# Substitutions at a nanobody's interface with a rubrerythrin domain

The nanobody covered a patch of helices and adjoining loops on a bacterial rubrerythrin diiron-binding domain-containing protein. This surface combined a cluster of acidic side chains, a hydrophobic stretch and a helix end bearing both charges. All structures and binding effects described here were predicted by computation, and none was measured.

Target sequence: MINVAKAPIDKLLGYAMRAEMDSDRIYTEMSNRVKNPLLIQKFRILAFEEQKHKTVLEHLFQSIYPGDTPEVPEKVDPKLLPAVIIRPTSDLVDILRQAMEAEKSAQTLYSGLAKRVEQGKKKILEYLSKVERSHYLMLRSEYAMAQQFEDYGEKDIDKVVT

Starting nanobody: QVQLVESGGGLVQAGGSLTLSCVASGRTRHILVMGWFRQAPGKEREFVAAILGTGGNTNYADSVKGRFTISRDDAKNTVYLQMNSLKPEETAVYYCAAGIGLRLATSPEEYDYWGQGTQVTVSS

The two are predicted to dock like this:
């Protein structure tokens, strides 16, 4: 098992960059699969924020390892971060569940990394951890709606009549 | 897979100066802090100085502030300890240490790699 307290920081940053890229991909894919206009917008905003997080991580890496290039792995290490798997048959509930798990694991990774650095770098990682927490909570709300309402991804929920 | 090799130890008169060097080799990419500790006979290993791999931030034990200077040469993977105004009680084996966290740690437990040490003897 990868120990966030003891693993090399450059390796952990590489996994974090992979996770942000994977989240960008899943949110982009979801924005193309759902028809609910409000949910499309939410996924597009999330995808854009994950792109910004990757950029923040790249700048953070450069500040720690000037002149070096991060080694971004092709897959997350499942002992550290969940792999996100989207199949043509995957439904909205399953994808939201996977996204929630990824956001929670990223929150934990950023909190653990923050304990290994000082000053401004610590603040950046704590901020990223807080943003991932907010994404988790928003996804949890969408997950609950998707579980309660058939066709949630397809229809404007405001038109549902009791 | 990191090796640390100290050099520059020896005999010096009280009030004298000495420069220690530590060369890191192997998988040094992960090293973010390097430092010096010392151990006199019958005593615990104690912190002397540390320097971060980025930004050049340093930390010194109170007993050496103003007399010792830690510095680094990234091209050579080398850290230096300039020791001025040496006192007889600073006679010890001096150890180079390296860590993979970005922290100016003073506890030996936070350092992941250690050299074999170099003897410094300060005579009155």
């Amino acid at each position: 098992m990868i120990n966030v307290a003891k693993a090399p920081i450059d390796k952990l940053l590489g996994y974090a960059m992979r996770a942000e890229m994977d989240s960008d991909r899943i949110y982009t894919e979801m924005s193309n699969r759902v028809k609910n206009p409000l949910l499309i917008q939410k996924f597009r905003i999330l995808a854009f924020e994950e792109q910004k997080h990757k950029t923040v991580l790249e700048h953070l890496f450069q500040s720690i390892y000037p002149g070096d290039t991060p080694e971004v792995p092709e897959k997350v290490d499942p002992k550290l971060l969940p792999a996100v798997i989207i199949r043509p048959t995957s439904d909205l509930v399953d994808i939201l569940r996977q996204a929630m798990e990824a956001e929670k694991s990223a929150q934990t990774l950023y909190s653990g990394l923050a304990k290994r650095v000082e000053q401004g770098k610590k603040k950046i990682l704590e901020y990223l951890s807080k943003v991932e927490r907010s994404h988790y909570l928003m996804l949890r709300s969408e997950y609950a709606m998707a579980q309660q309402f058939e066709d949630y991804g397809e229809k404007d929920i405001d038109k549902v009549v009791t | 897979q990191v090796q640390l090799v100290e050099s520059g130890g020896g005999l010096v008169q009280a009030g004298g100066s000495l420069t220690l060097s530590c060369v890191a080799s192997g998988r040094t990419r992960h090293i973010l802090v390097m430092g010096w500790f010392r151990q006199a006979p019958g005593k615990e290993r104690e912190f002397v100085a540390a320097i971060l791999g980025t930004g050049g931030n340093t930390n010194y034990a109170d007993s050496v502030k103003g007399r010792f200077t830690i510095s680094r040469d990234d091209a050579k993977n080398t850290v230096y300890l300039q020791m001025n105004s040496l006192k007889p009680e600073e006679t010890a084996v001096y150890y180079c240490a390296a860590g993979i966290g970005l922290r100016l740690a003073t506890s030996p437990e936070e350092y992941d790699y250690w050299g074999q040490g170099t003897q410094v003897t300060v005579s009155s």

Each step modified the running best, and its substitutions were carried forward only where stated. Substituted residues always belong to the binder.

## CDR3 at the helix end

Step 1 made R103T in CDR3, where the arginine lay against target R116 and E118. The predicted outcome was a loss of binding. The variant could not be placed reliably on the target, so its contacts were unknown; threonine may have been too short to cover the same surface.

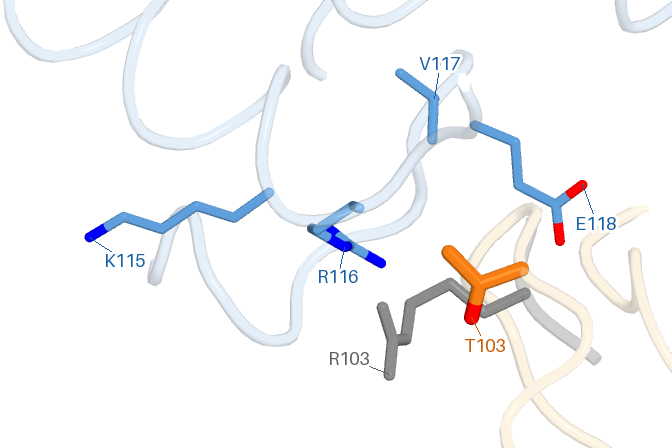
R103T beside target K115 to E118, with the old side chain gray, the new one orange and target residues blue. Here and below, any dashes link polar atoms that lie close in one sampled model; the text follows the consensus of the predictions, so the two can differ.

Step 2 combined I100L and L102Q. The backbone of I100 had hydrogen-bonded to target R116, while L102 touched target I64, V117 and K121 and paired backbones with R116. What the pair did in the model was boost binding greatly, and both were kept. L100 made only glancing contacts. Q102 gave up I64, retained the rest and added hydrogen bonds to the backbone of target E118, while binder E109 and D112 engaged target K6. A polar amide plausibly suited the exposed backbone at the helix end, although this step could not divide the credit.

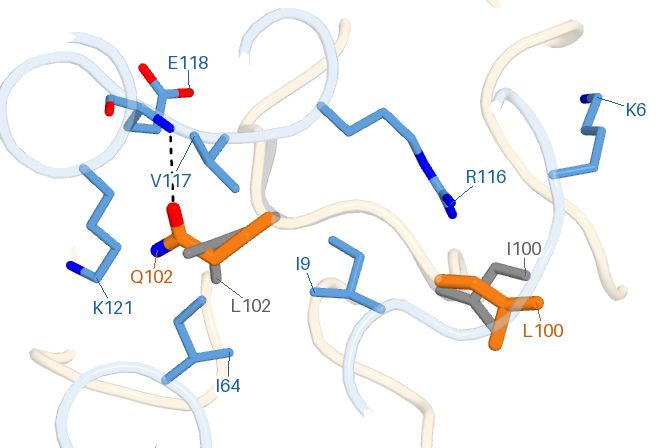
I100L and L102Q with target K6, I9, I64, R116 to E118 and K121.

Step 3 made L104G, at a leucine whose backbone hydrogen-bonded to target E118. In silico, this lowered affinity sharply. No dependable placement emerged. Glycine could make the same backbone bond in principle, so the leucine may have helped hold the loop in shape.

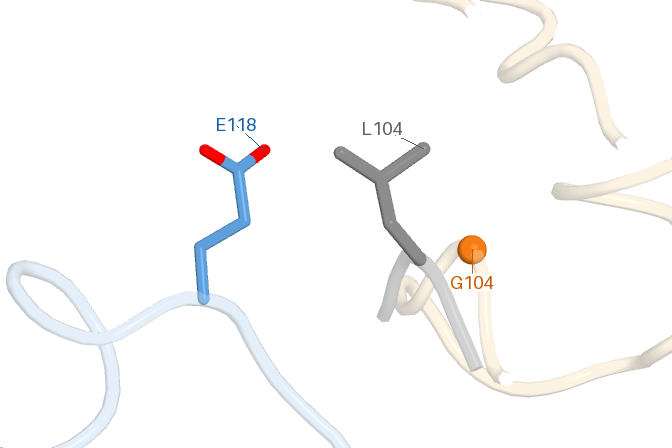
L104G beside target E118.

## The CDR loops along the target's loops

Step 4 paired T54Q in CDR2 with L104F. T54 had hydrogen-bonded to the backbone of target I64 and rested on P66, and L104 had its backbone bond to target E118. Versus the running best, the variant was predicted to be much the weaker binder. Q54 only grazed P66, F104 preserved the backbone bond, and binder L32 lost target I9 as Q102 gained target I64. Either the missing threonine bond or the bulkier ring could have been responsible.

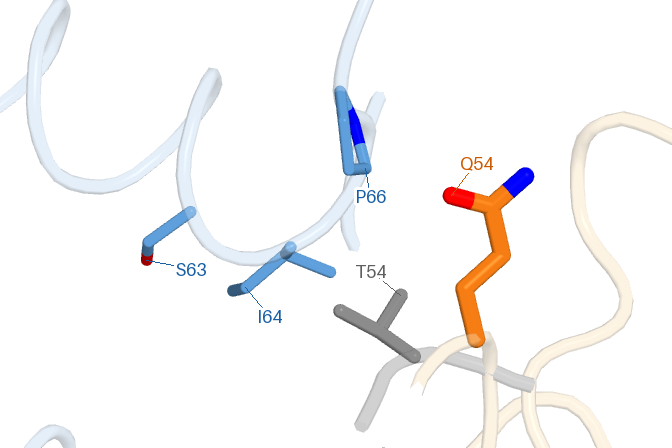
T54Q near target S63, I64 and P66.

Step 5 made R29Y in CDR1. The arginine had formed salt bridges with target D10, D68 and E71 and a hydrogen bond to the T69 backbone. Judged against the running best, the variant's modelled hold was far looser. Its position on the target was uncertain, but a neutral ring presumably could not replace a positive charge among these carboxylates.

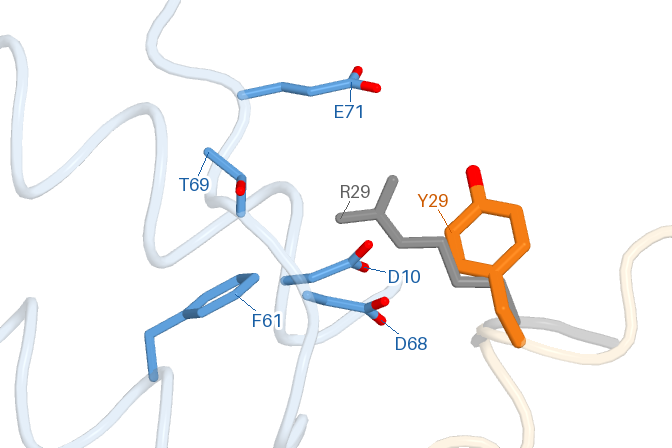
R29Y, laid onto the earlier design's pose, with target D10, F61, D68, T69 and E71.

## CDR3 around target R116

Step 6 combined Q102Y and R103F. Q102 had bonded to the backbone of target R116 and E118 and touched V117 and K121, while R103 lay along target R116 to E118. The computed outcome was a large loss of binding. Y102 regained target I64 but lacked the E118 bonds, much like the original leucine, and F103 missed V117. Rings seemed a poor match for this polar edge, though neither could be blamed alone.

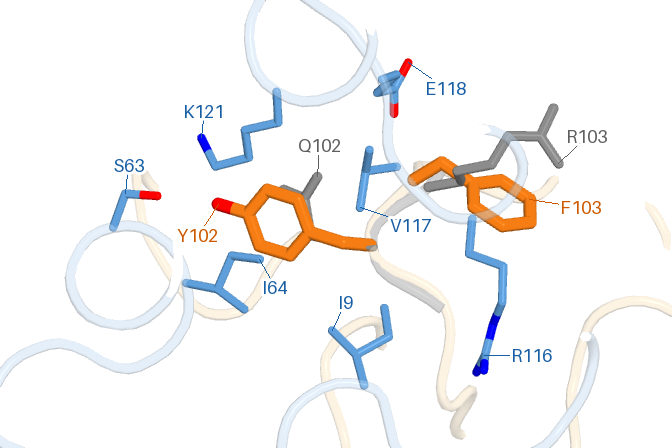
Q102Y and R103F with target I64, R116 to E118 and K121.

Step 7 made R103H, again replacing the arginine along target R116, V117 and E118. What this did, by prediction, was reduce binding. H103 kept R116 and E118 but lost V117, although binder Q102 gained packing against target I64 and E118. As with threonine, arginine's reach or charge was probably missed.

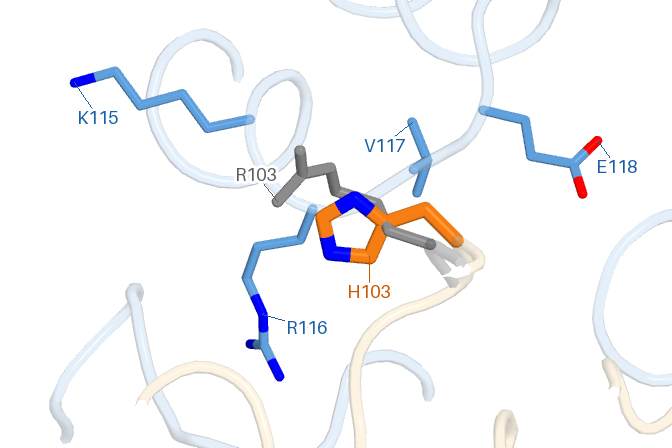
R103H beside target K115 to E118.

Step 8 made G101D, at a glycine that only brushed target I9 and R116. In silico, affinity rose, and D101 joined the running best. The aspartate lay against R116 and formed a salt bridge with it. That pairing apparently outweighed the loss of the links from binder E109 and D112 to target K6.

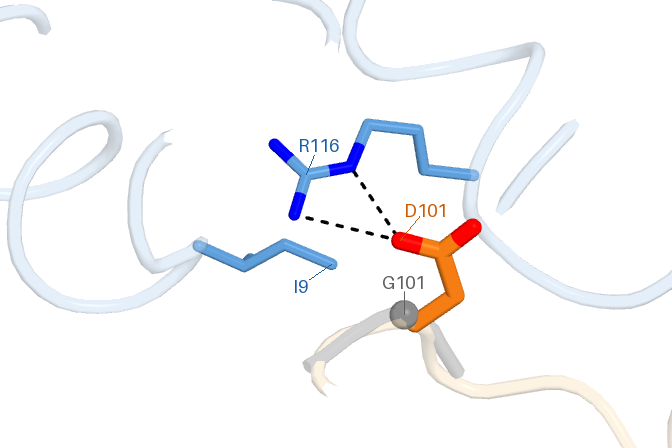
G101D with target I9 and R116.

## The hydrophobic stretch and its neighbours

Step 9 combined L32F and T54S. L32 had nestled against target I9, I64 and Y65, and T54 against target P66. Versus the running best, the variant was expected to bind far more weakly. F32 lost I9, and S54 had no lasting contact. Binder R29 also lost its bonds to target T69 and E71, while D112 regained target K6. The larger ring may have displaced CDR1, but the serine's share was not isolated.

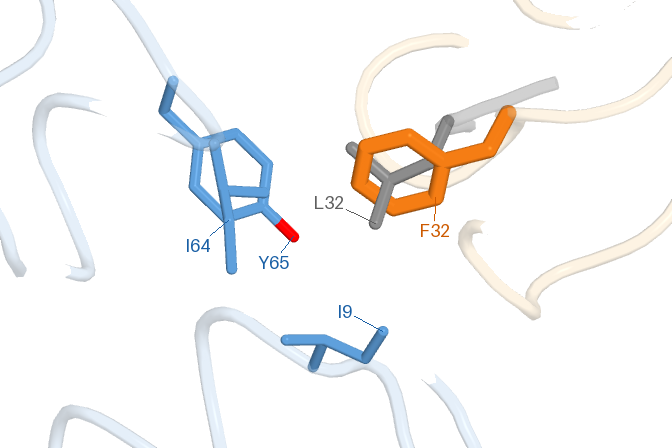
L32F with target I9, I64 and Y65.

Step 10 made D101E, lengthening the side chain that bridged to target R116. Judged against the running best, the predicted hold was much looser. E101 still touched R116 and kept the salt bridge, so the contacts did not explain the drop.

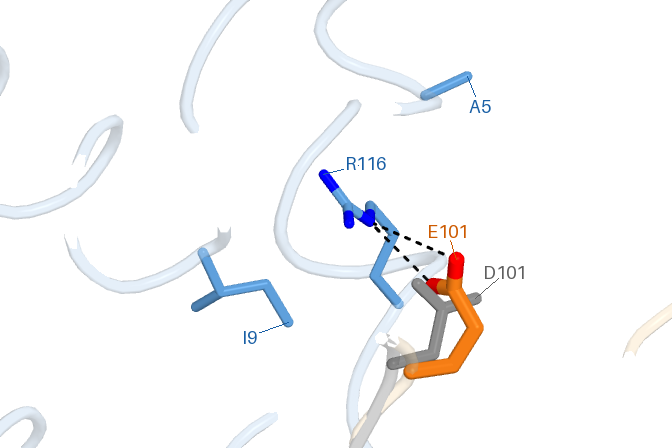
D101E with target A5, I9 and R116.

Step 11 made T54Y, where the threonine rested on target P66. The modelled outcome was no real change in binding, and threonine stayed. Y54 reached target Y65 as well as P66, which suggested room for a ring but little reward for it.

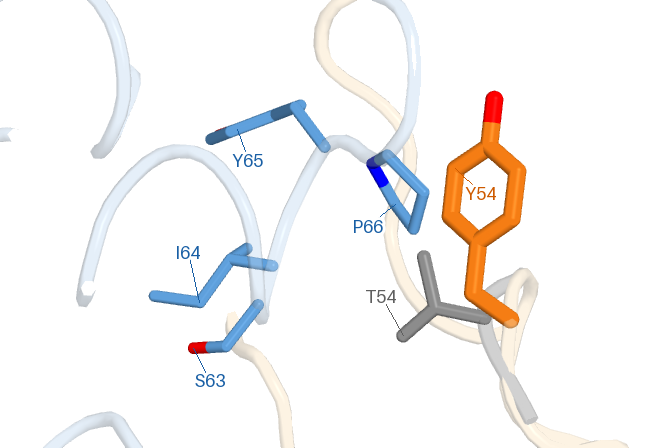
T54Y beside target S63 to P66.

Step 12 made H30Y, at a histidine that sat on target P8 and hydrogen-bonded to D10. What the substitution did was reduce predicted binding. Y30 touched both residues but made no such bond, the likely cost.

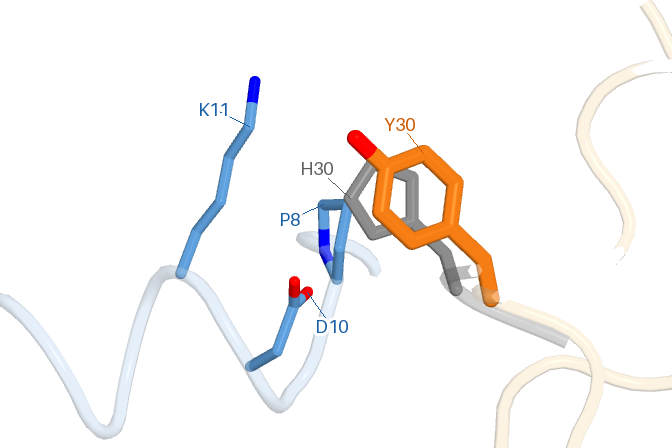
H30Y with target P8, D10 and K11.

Step 13 made L100I, restoring the starting residue where leucine skimmed target K6, I9 and R116. In silico, affinity was about unchanged, and leucine stayed. I100 also made only light contacts, and binder R29 gained packing against target D68. This suggested that L102Q had supplied most of the gain in step 2.

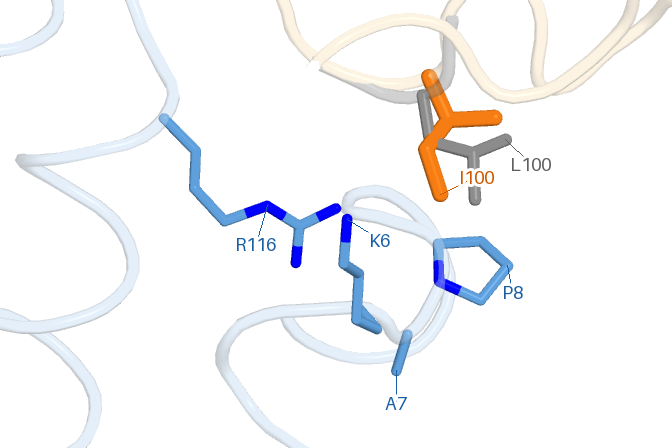
L100I with target K6, A7, P8 and R116.

## CDR2 at the rim

Step 14 combined G53L and N57R, at positions with no persistent target contact. Versus the running best, the variant was predicted to be the stronger binder, and both were carried forward. R57 formed a salt bridge with target E118, whereas L53 still found no regular partner. The charge pair was the likelier cause, though neither substitution was tried alone.

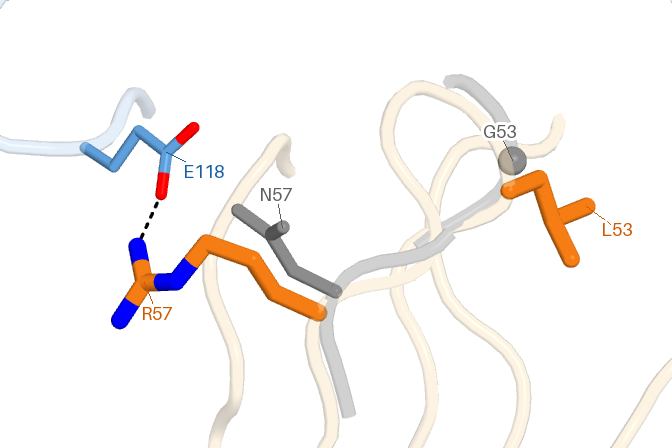
G53L and N57R with target E118.

## CDR1 and CDR3 near target I9

Step 15 combined R29F and L32M. R29 had bridged to target D10 and E71 and bonded to the T69 backbone, while L32 touched target I64 and Y65. Judged against the running best, the computed hold was far looser. M32 kept the leucine's partners, but F29 merely lay against target D10, Y65 and D68. The lost charge was the probable cause, in line with R29Y, although methionine may have contributed.

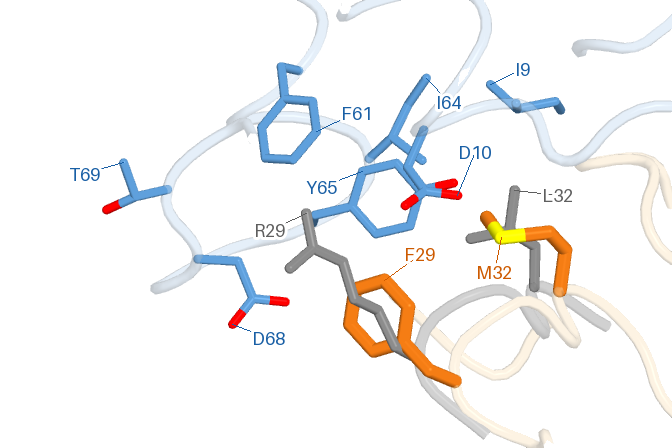
R29F and L32M with target D10, I64, Y65, D68 and T69.

Step 16 made L100V, shortening a side chain in light contact with target K6, P8, I9 and R116. The predicted outcome was a loss of binding. V100 grazed only I9 and R116, and binder R103 lost a hydrogen bond to the backbone of target K115. Since isoleucine had been tolerated, size seemed to matter more than branching.

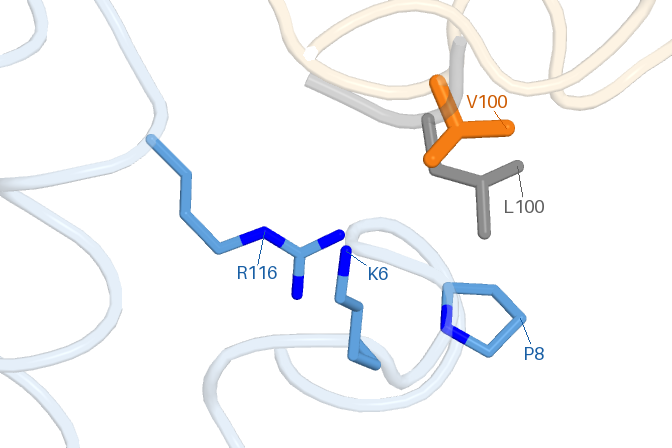
L100V with target K6, P8 and R116.

Step 17 made L32A, at the leucine lying against target I64 and Y65. What this did in the model was reduce binding severely. A32 had no stable target contact, and binder Q102 picking up target I64 did not compensate. A methyl group was probably too small to reach the hydrophobic stretch.

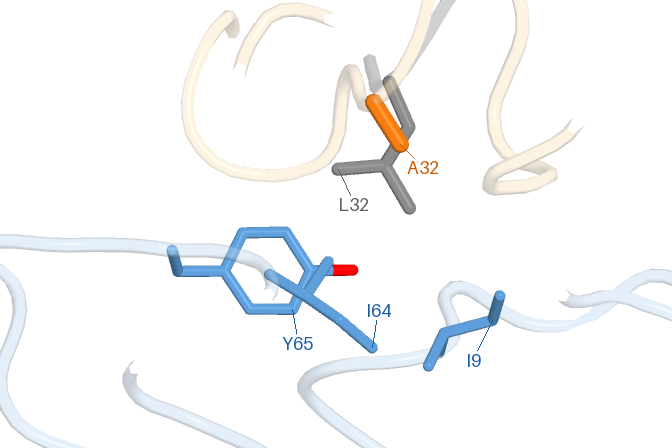
L32A with target I9, I64 and Y65.

## The whole interface

The best design overall came from step 14 and carried G53L, N57R, I100L, G101D and L102Q. It was predicted to bind far better than the starting nanobody, and its interface was modelled with confidence.

Final nanobody: QVQLVESGGGLVQAGGSLTLSCVASGRTRHILVMGWFRQAPGKEREFVAAILLTGGRTNYADSVKGRFTISRDDAKNTVYLQMNSLKPEETAVYYCAAGLDQRLATSPEEYDYWGQGTQVTVSS

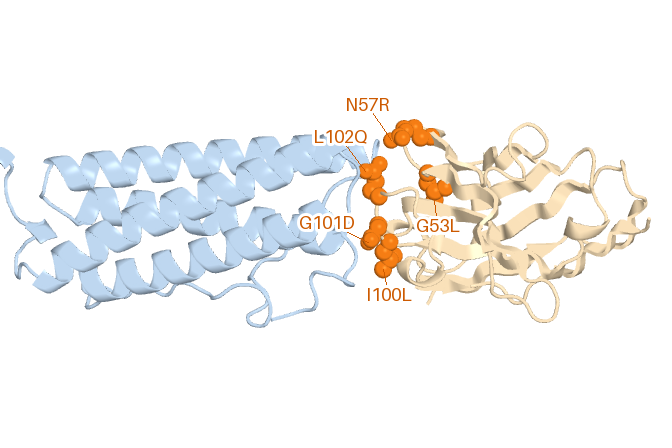
The final complex, with the target pale blue, the binder pale orange and side chains that differ from the start as orange spheres.

In CDR1, the predictions favored arginine at 29 for target D10 and E71, a hydrogen-bonding histidine at 30 for target D10, and leucine at 32 against target I64 and Y65. In CDR2, they accepted threonine or tyrosine at 54 over target P66, and favored arginine at 57 facing target E118, tested only alongside L53.

In CDR3, they favored leucine or isoleucine at 100, aspartate at 101 for target R116, glutamine at 102 for the backbone around target E118, arginine at 103 along the helix end, and leucine at 104. They argued against aromatic replacements for binder R29 or R103, tyrosine at 30, glutamate at 101, and smaller side chains at 32, 100, 103 or 104.